# Substitutions in a minibinder against a Campylobacterales STAS/SEC14 protein

The binder covered an exposed strand edge near the N-terminus of the target, a STAS/SEC14 domain-containing protein from Campylobacterales, along with one face of an adjacent helix. All structures and binding outcomes here were computed, not measured.

Target: MLTHGLSMGIKRVDEKSFFLSFKAIGTLTHEDYIRITPILDAALAEVKEPKINVFMDISQLEGWEARAVWDDFKIGLKYKFKFNKIAIYGHHALVDYGVKIASWFMSGEIKQFENRNEALRWING

Starting binder: MKKYRLSVTLIAKDGLGVYFLDFILDSKEFAEKLKSRDSIKKLIKEAFGEDVDLDDYKVIAKVEEV

In silico complex, binder last:
Amino acid sequence: MLTHGLSMGIKRVDEKSFFLSFKAIGTLTHEDYIRITPILDAALAEVKEPKINVFMDISQLEGWEARAVWDDFKIGLKYKFKFNKIAIYGHHALVDYGVKIASWFMSGEIKQFENRNEALRWING
Amino acid sequence: MKKYRLSVTLIAKDGLGVYFLDFILDSKEFAEKLKSRDSIKKLIKEAFGEDVDLDDYKVIAKVEEV
């Protein structure tokens, strides 16, 4: 039975722009952090000052480990990137986690959505 | 009780994208079955709403005990 999952997509949209997508199932772990960061670093290093849009699907998120890495997570400082639009998609999980996840980002316009297509349209508009 | 990690990385041959899937499962047999092309395409569709042609990607899929 699948009780945990992290899915990530990274697309280069043009010479300076990236689209990052994430889906989390279950509880985010320290291992998840360790496994995704080298991939992000390698992909985003191709552009000095990238413009980054983010889509996060937290509809099946159940929380995260009580470790400092997630509570003190400063994704903007770690990667030194400038975020443009950040869409957080979920249903009941938006109430529990939406504000905290929004606090992980040091820049950008952040919106919460209950409809996936609406979130994607906003990112592209 | 033994747990298994399925890790799948798709690296676009044109250099314009990467997918990473990382799952913990209770069954080695089930994890190994998910390494199939049809299963990987389904997992990408479920996570991102995207249809992918795996011939456009370098595919690395591993199952390991954790």

The 66-residue binder paired its second strand with this edge through backbone hydrogen bonds. Each variant was built on and compared with the baseline, the best design up to that point.

## 1. F20D+I24L

Binder F20 lay against target M8, R35, I36 and I39, and binder I24 against target H4. The variant was predicted to bind more weakly and was dropped. D20 formed a salt bridge with target R35 but lost side-chain contact with M8 and I36, while L24 kept its predecessor's contacts. Putting a charge on a largely hydrophobic patch was the likelier cost.

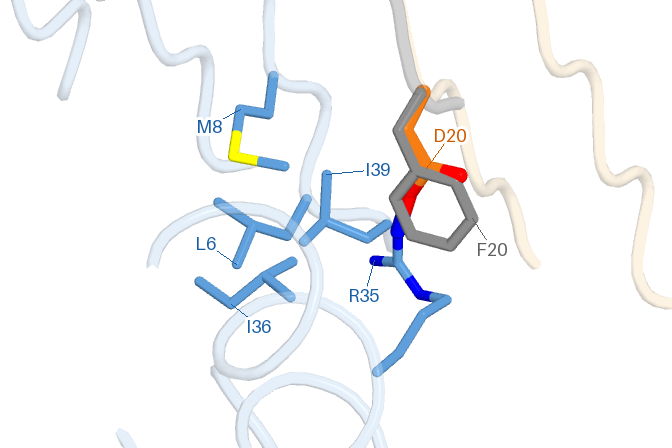
F20D beside target M8, R35, I36 and I39, with the old side chain gray, the new one orange and target residues blue. In every panel, a dashed line is a polar contact in that particular model; the description keeps to bonds found in a majority of the models.

## 2. F20L+L25I

Binder F20 covered that same patch, and L25 touched target L2. Computed binding went down, so the baseline stood. I25 still reached target L2, but L20 kept only its backbone bond to target M8, suggesting that leucine was too short for the patch.

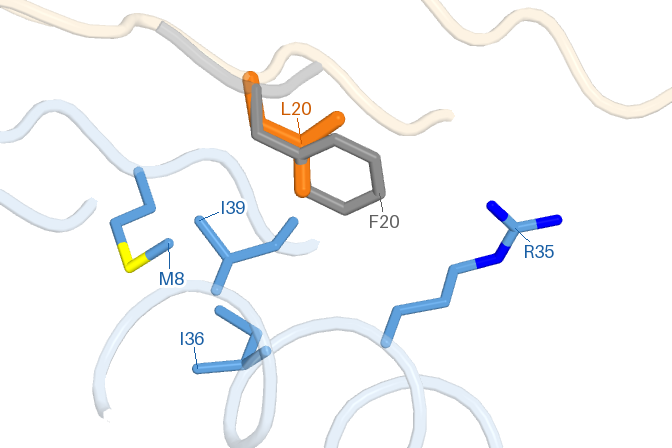
F20L with target M8, R35, I36 and I39.

## 3. D22S+F48L

Binder D22 formed a salt bridge with target R35 but also lay near the like-charged target D32. F48, on the binder's second helix, rested on target S7, M8, G9 and S21. The predicted effect was positive, and this became the baseline.

S22 preserved the backbone bond to target L6, and binder E64 took over the bridge to R35. L48 traded target G9 for F22, and its backbone hydrogen-bonded to target R116. Less repulsion, a better helix fit or both may have been responsible.

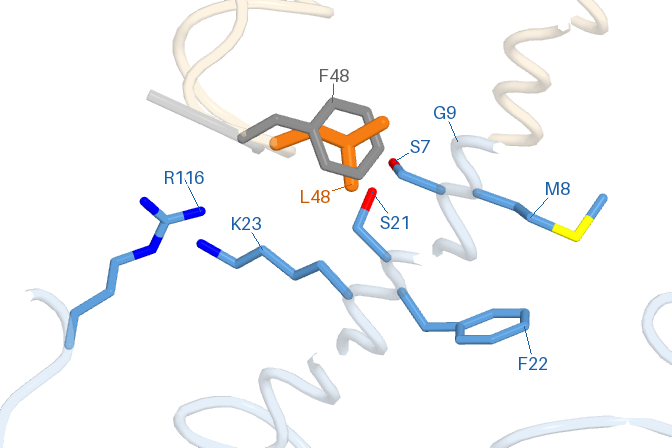
F48L among target S7, M8, G9, S21, F22 and R116.

## 4. Y19R+E50K

Binder Y19 lay over target G9, and E50 formed a salt bridge with target K11. Predicted binding fell sharply, and the variant was discarded. No reliable bound arrangement emerged. Both new side chains were positive and may have been repelled by target K11.

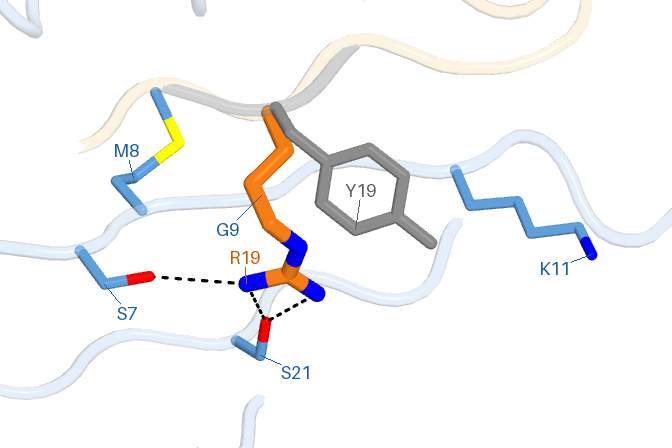
Y19R near target G9 and K11.

## 5. L25Y

Binder L25, at the end of the pairing strand, had no consistent target contact in this baseline. Computed binding held level, and leucine stayed. Y25 reached target M1 and L2, but contact with this possibly mobile terminus apparently counted for little.

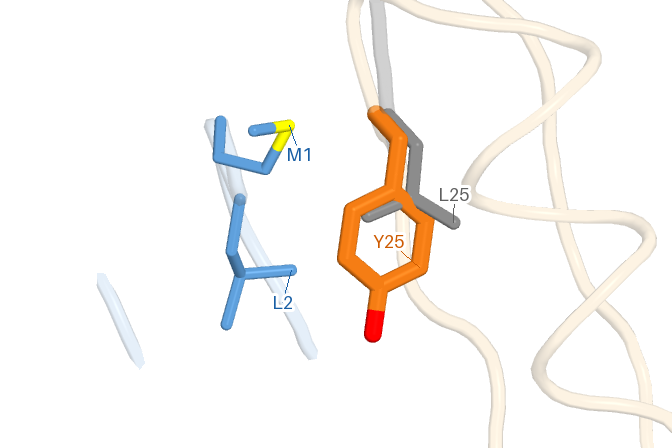
L25Y beside target M1 and L2.

## 6. R5E+G49D

Binder R5 touched target E31 and R35 and formed a salt bridge with target D32, while G49 grazed target R116. The predicted effect was neutral, and neither substitution was kept. E5 paired with target R35, and D49 lay against target R116. Binder S7 and E64 lost their bonds to R35, so the changes may have cancelled.

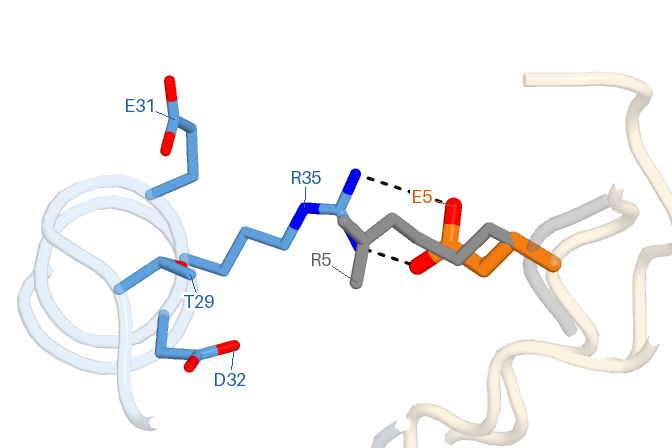
R5E facing target E31, D32 and R35.

## 7. F20M+F23Y

Binder F20 spanned target M8, R35, I36 and I39, and F23 rested on target G5. The variant was predicted to bind about as tightly and was not adopted. M20 still reached target I36 and I39, while Y23 added contact with target L2 and a hydrogen bond to target S7. Flexible methionine may have covered enough of the patch, or tyrosine may have offset a loss.

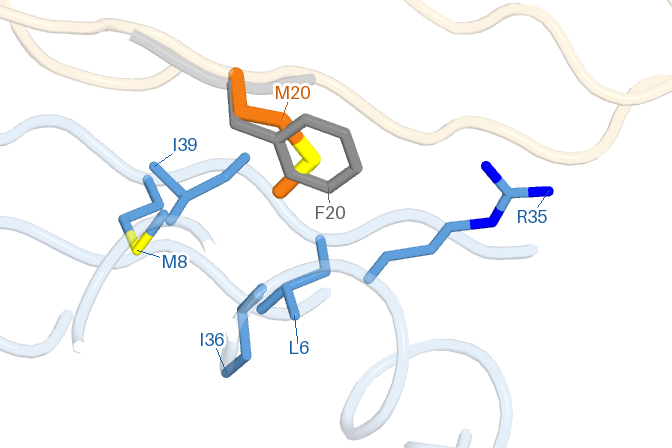
F20M against target M8, R35, I36 and I39.

## 8. I24V

Binder I24 touched target H4 and paired with its backbone. With valine, the design was predicted to bind more tightly and became the baseline. V24 kept those contacts and added backbone bonds to target T3, while binder D26 bonded to target M1. Valine retains isoleucine's strand-favoring β-branch with less bulk, which plausibly let the strands pair further toward the target's N-terminus.

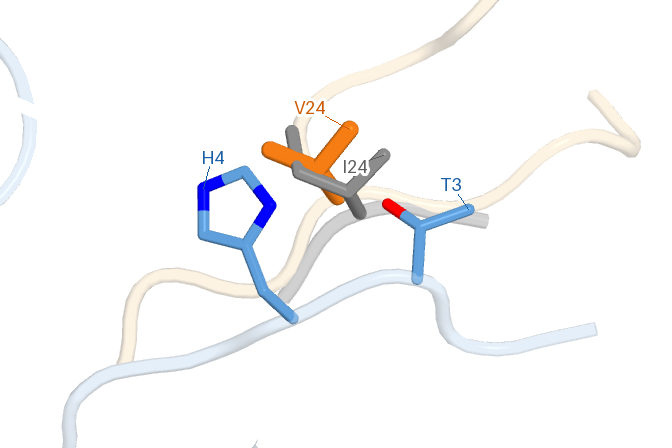
I24V alongside target T3 and H4.

## 9. F30Y

F30, in the binder's first helix, had no persistent target contact. Computed binding was essentially unchanged, and phenylalanine remained. Y30 only brushed target M1, which binder L25 now also touched, consistent with a peripheral position.

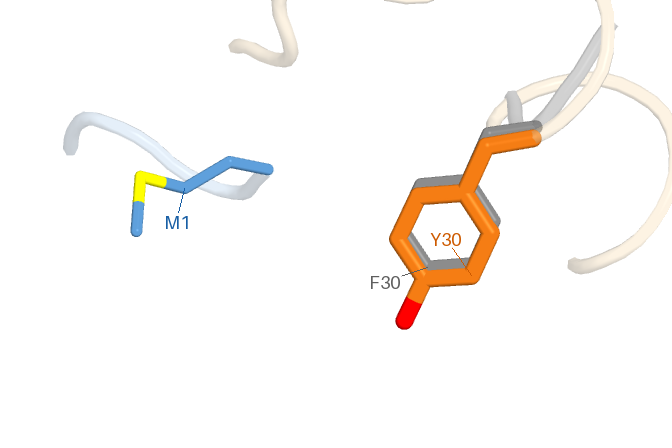
F30Y near target M1.

## 10. V24N

Binder V24 paired with target T3 and H4. The predicted effect was negative, so valine was retained. N24 held on to target H4, but the bonds to T3 and those between binder D26 and target M1 disappeared. Asparagine favors strands poorly and probably let the end of the pairing fray.

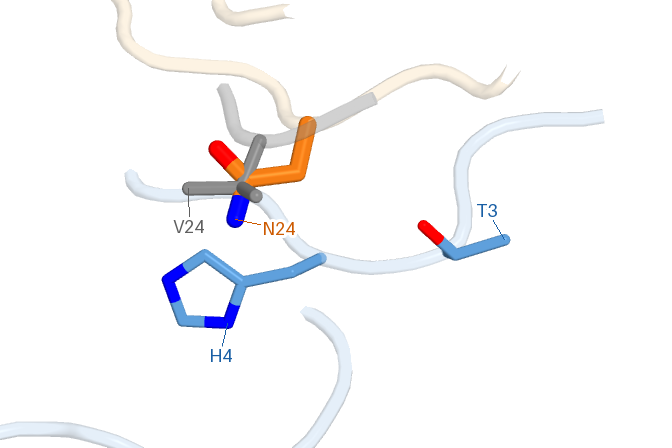
V24N with target T3 and H4.

## 11. G17Q+K42R

Binder G17 lightly touched target I10 and K11, and K42 made no lasting contact. Predicted binding stayed about the same, and the baseline was kept. Neither new side chain engaged the target any further, which likely explained the indifference.

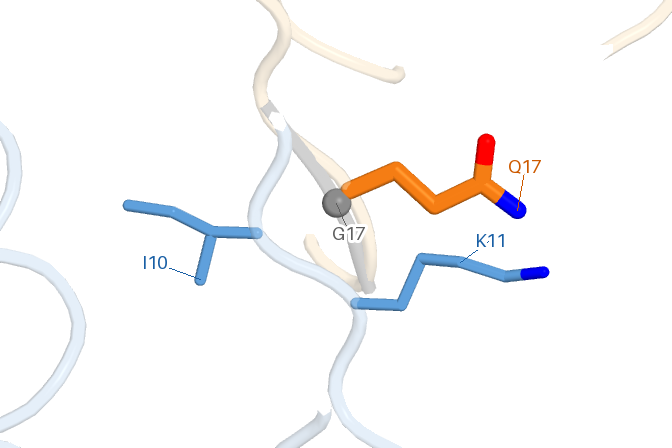
G17Q beside target I10 and K11.

## 12. S22K+E50N

Binder S22 bonded to the backbone of target L6, and E50 paired with target K11. The variant was predicted to bind far more weakly and was rejected. It yielded no dependable complex. K22 may have clashed with target R35, and N50 could not form a salt bridge. Variant 4 had also removed E50, implicating that glutamate without isolating it.

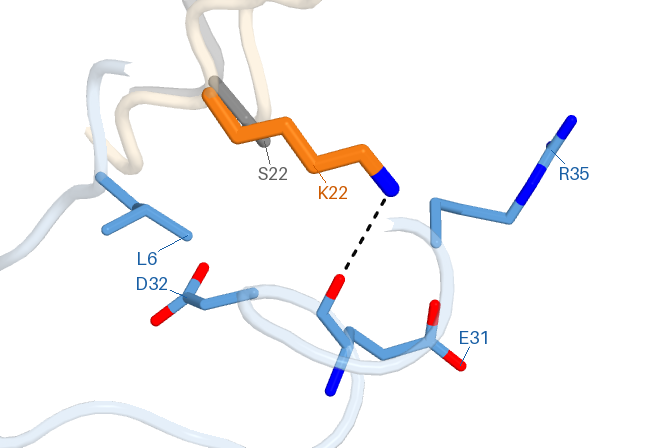
S22K near target L6, D32 and R35.

## 13. V18N+E64M

Binder V18 paired with target I10 and touched target I39, while E64 formed a salt bridge with target R35. Computed binding went down, and the baseline stood. N18 kept the backbone bond but lost target I39, and M64 made no consistent contact. Either the hydrophobic or the ionic loss could have been the cause.

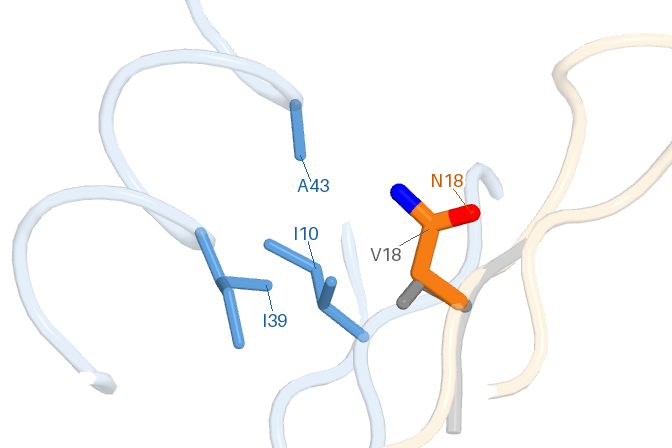
V18N with target I10 and I39.

## 14. V66A

V66, the binder's last residue, had no regular target contact. The predicted effect was negligible, and valine stayed. A66 likewise remained clear of the interface.

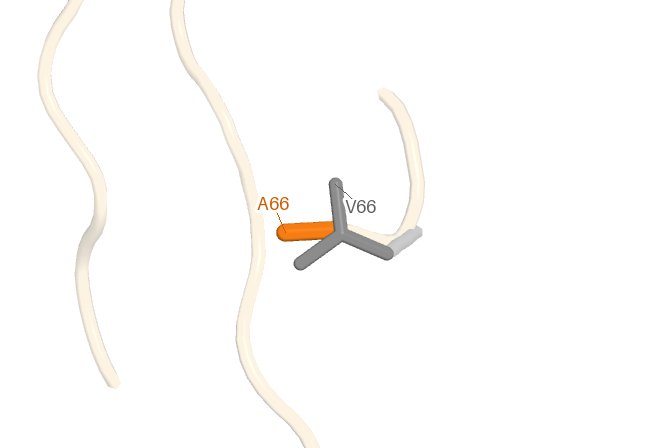
V66A, with no target residue close enough to be drawn.

## 15. L21Y+L48E

Binder L21 touched target S7, and L48 nestled against target S7, M8, S21 and F22. This pair was predicted to bind more weakly and was set aside. Y21 still touched target S7, whereas E48 exchanged leucine's packing for hydrogen bonds to target G9 and S21. Those bonds probably did not repay the cost of stripping water from a carboxylate.

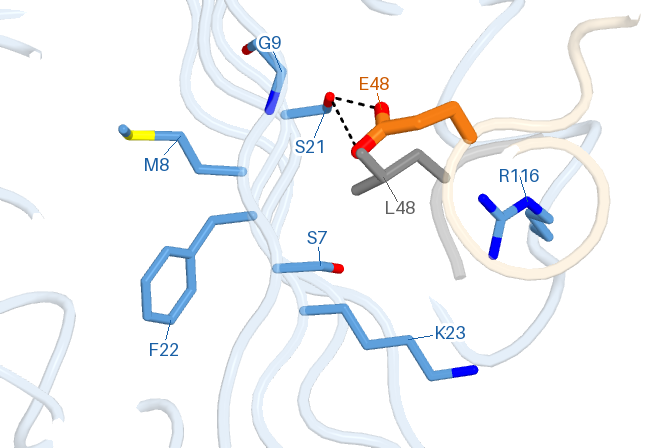
L48E among target S7, M8, G9, S21 and F22.

## 16. L16M

Binder L16, in a loop, lay against target R12 and bonded to its backbone. Computed binding hardly moved, so leucine was kept. M16 reproduced both interactions, as suited a similarly sized hydrophobic residue.

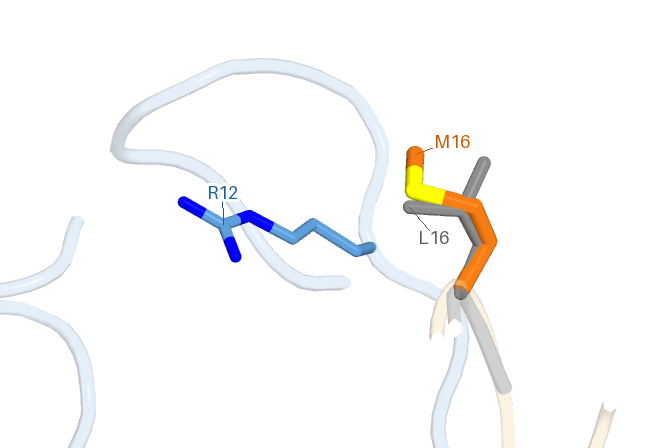
L16M against target R12.

## 17. F23M+V24A

Binder F23 touched target L2, and V24 paired with target T3 and H4. The predicted effect was negative, and the variant was dropped. Both new residues kept those contacts, leaving no clear explanation at the interface. Alanine's lower strand preference or the loss of the aromatic ring may have contributed.

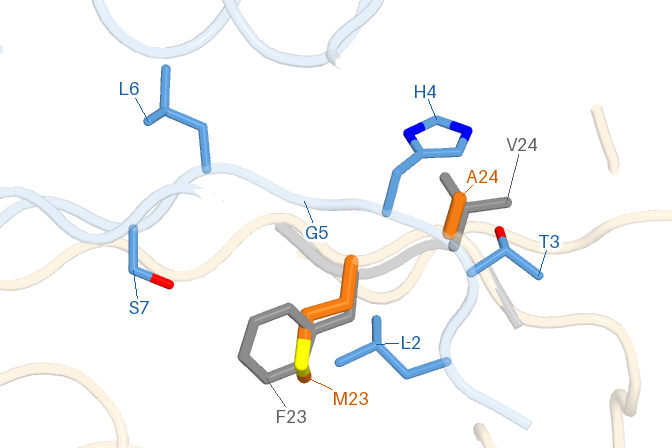
F23M+V24A along target L2 to S7.

## 18. L25Y

Binder L25 touched target L2 in this baseline. The variant was predicted to bind about equally well and was not carried forward. Y25 added contact with target M1, as in variant 5, again suggesting that extra bulk here mattered little.

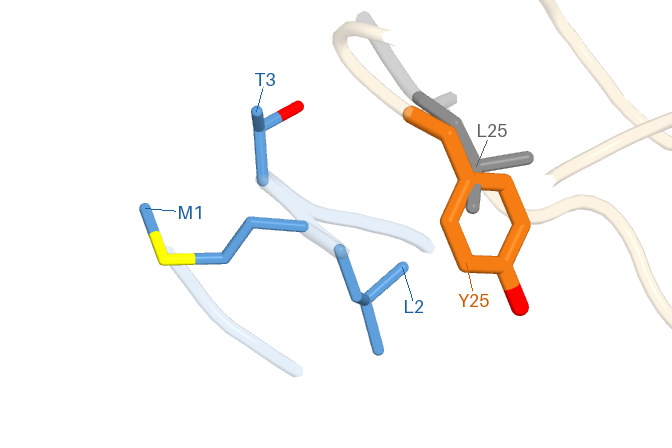
L25Y beside target M1, L2 and T3.

## Final design and target preferences

The best design carried D22S+I24V+F48L and was predicted to bind more tightly than the starting binder, with a confidently modelled interface.

Final binder: MKKYRLSVTLIAKDGLGVYFLSFVLDSKEFAEKLKSRDSIKKLIKEALGEDVDLDDYKVIAKVEEV

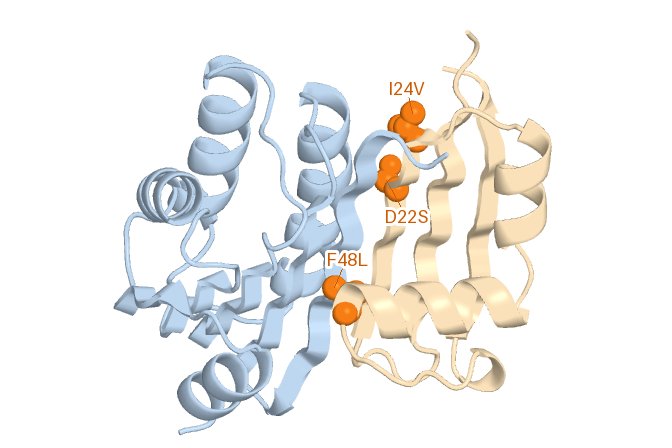
The final complex, with the target pale blue, the binder pale orange and side chains that differ from the start as orange spheres.

The predictions favored extended backbone pairing, with binder 16, 18, 20, 22, 24 and 26 following the target from R12 to M1. Valine was the best residue tried at binder 24, the clearest preference isolated by single substitutions.

Combined substitutions suggested the other preferences. They favored hydrophobic residues facing target I36 and I39, namely valine at binder 18 and phenylalanine, or possibly methionine, at 20. Leucine at binder 48, against target S7, M8, S21 and F22, was favored together with a small, neutral serine at 22. Glutamates at binder 50 and 64 appeared worth keeping opposite target K11 and R35.

The predictions argued against asparagine at binder 24 and, less directly, against asparagine at 18, leucine at 20, acidic residues at 20 or 48, and positive charges at 19, 22 or 50. The changes tried at binder 16, 17, 25, 30, 42 and 66 made little computed difference.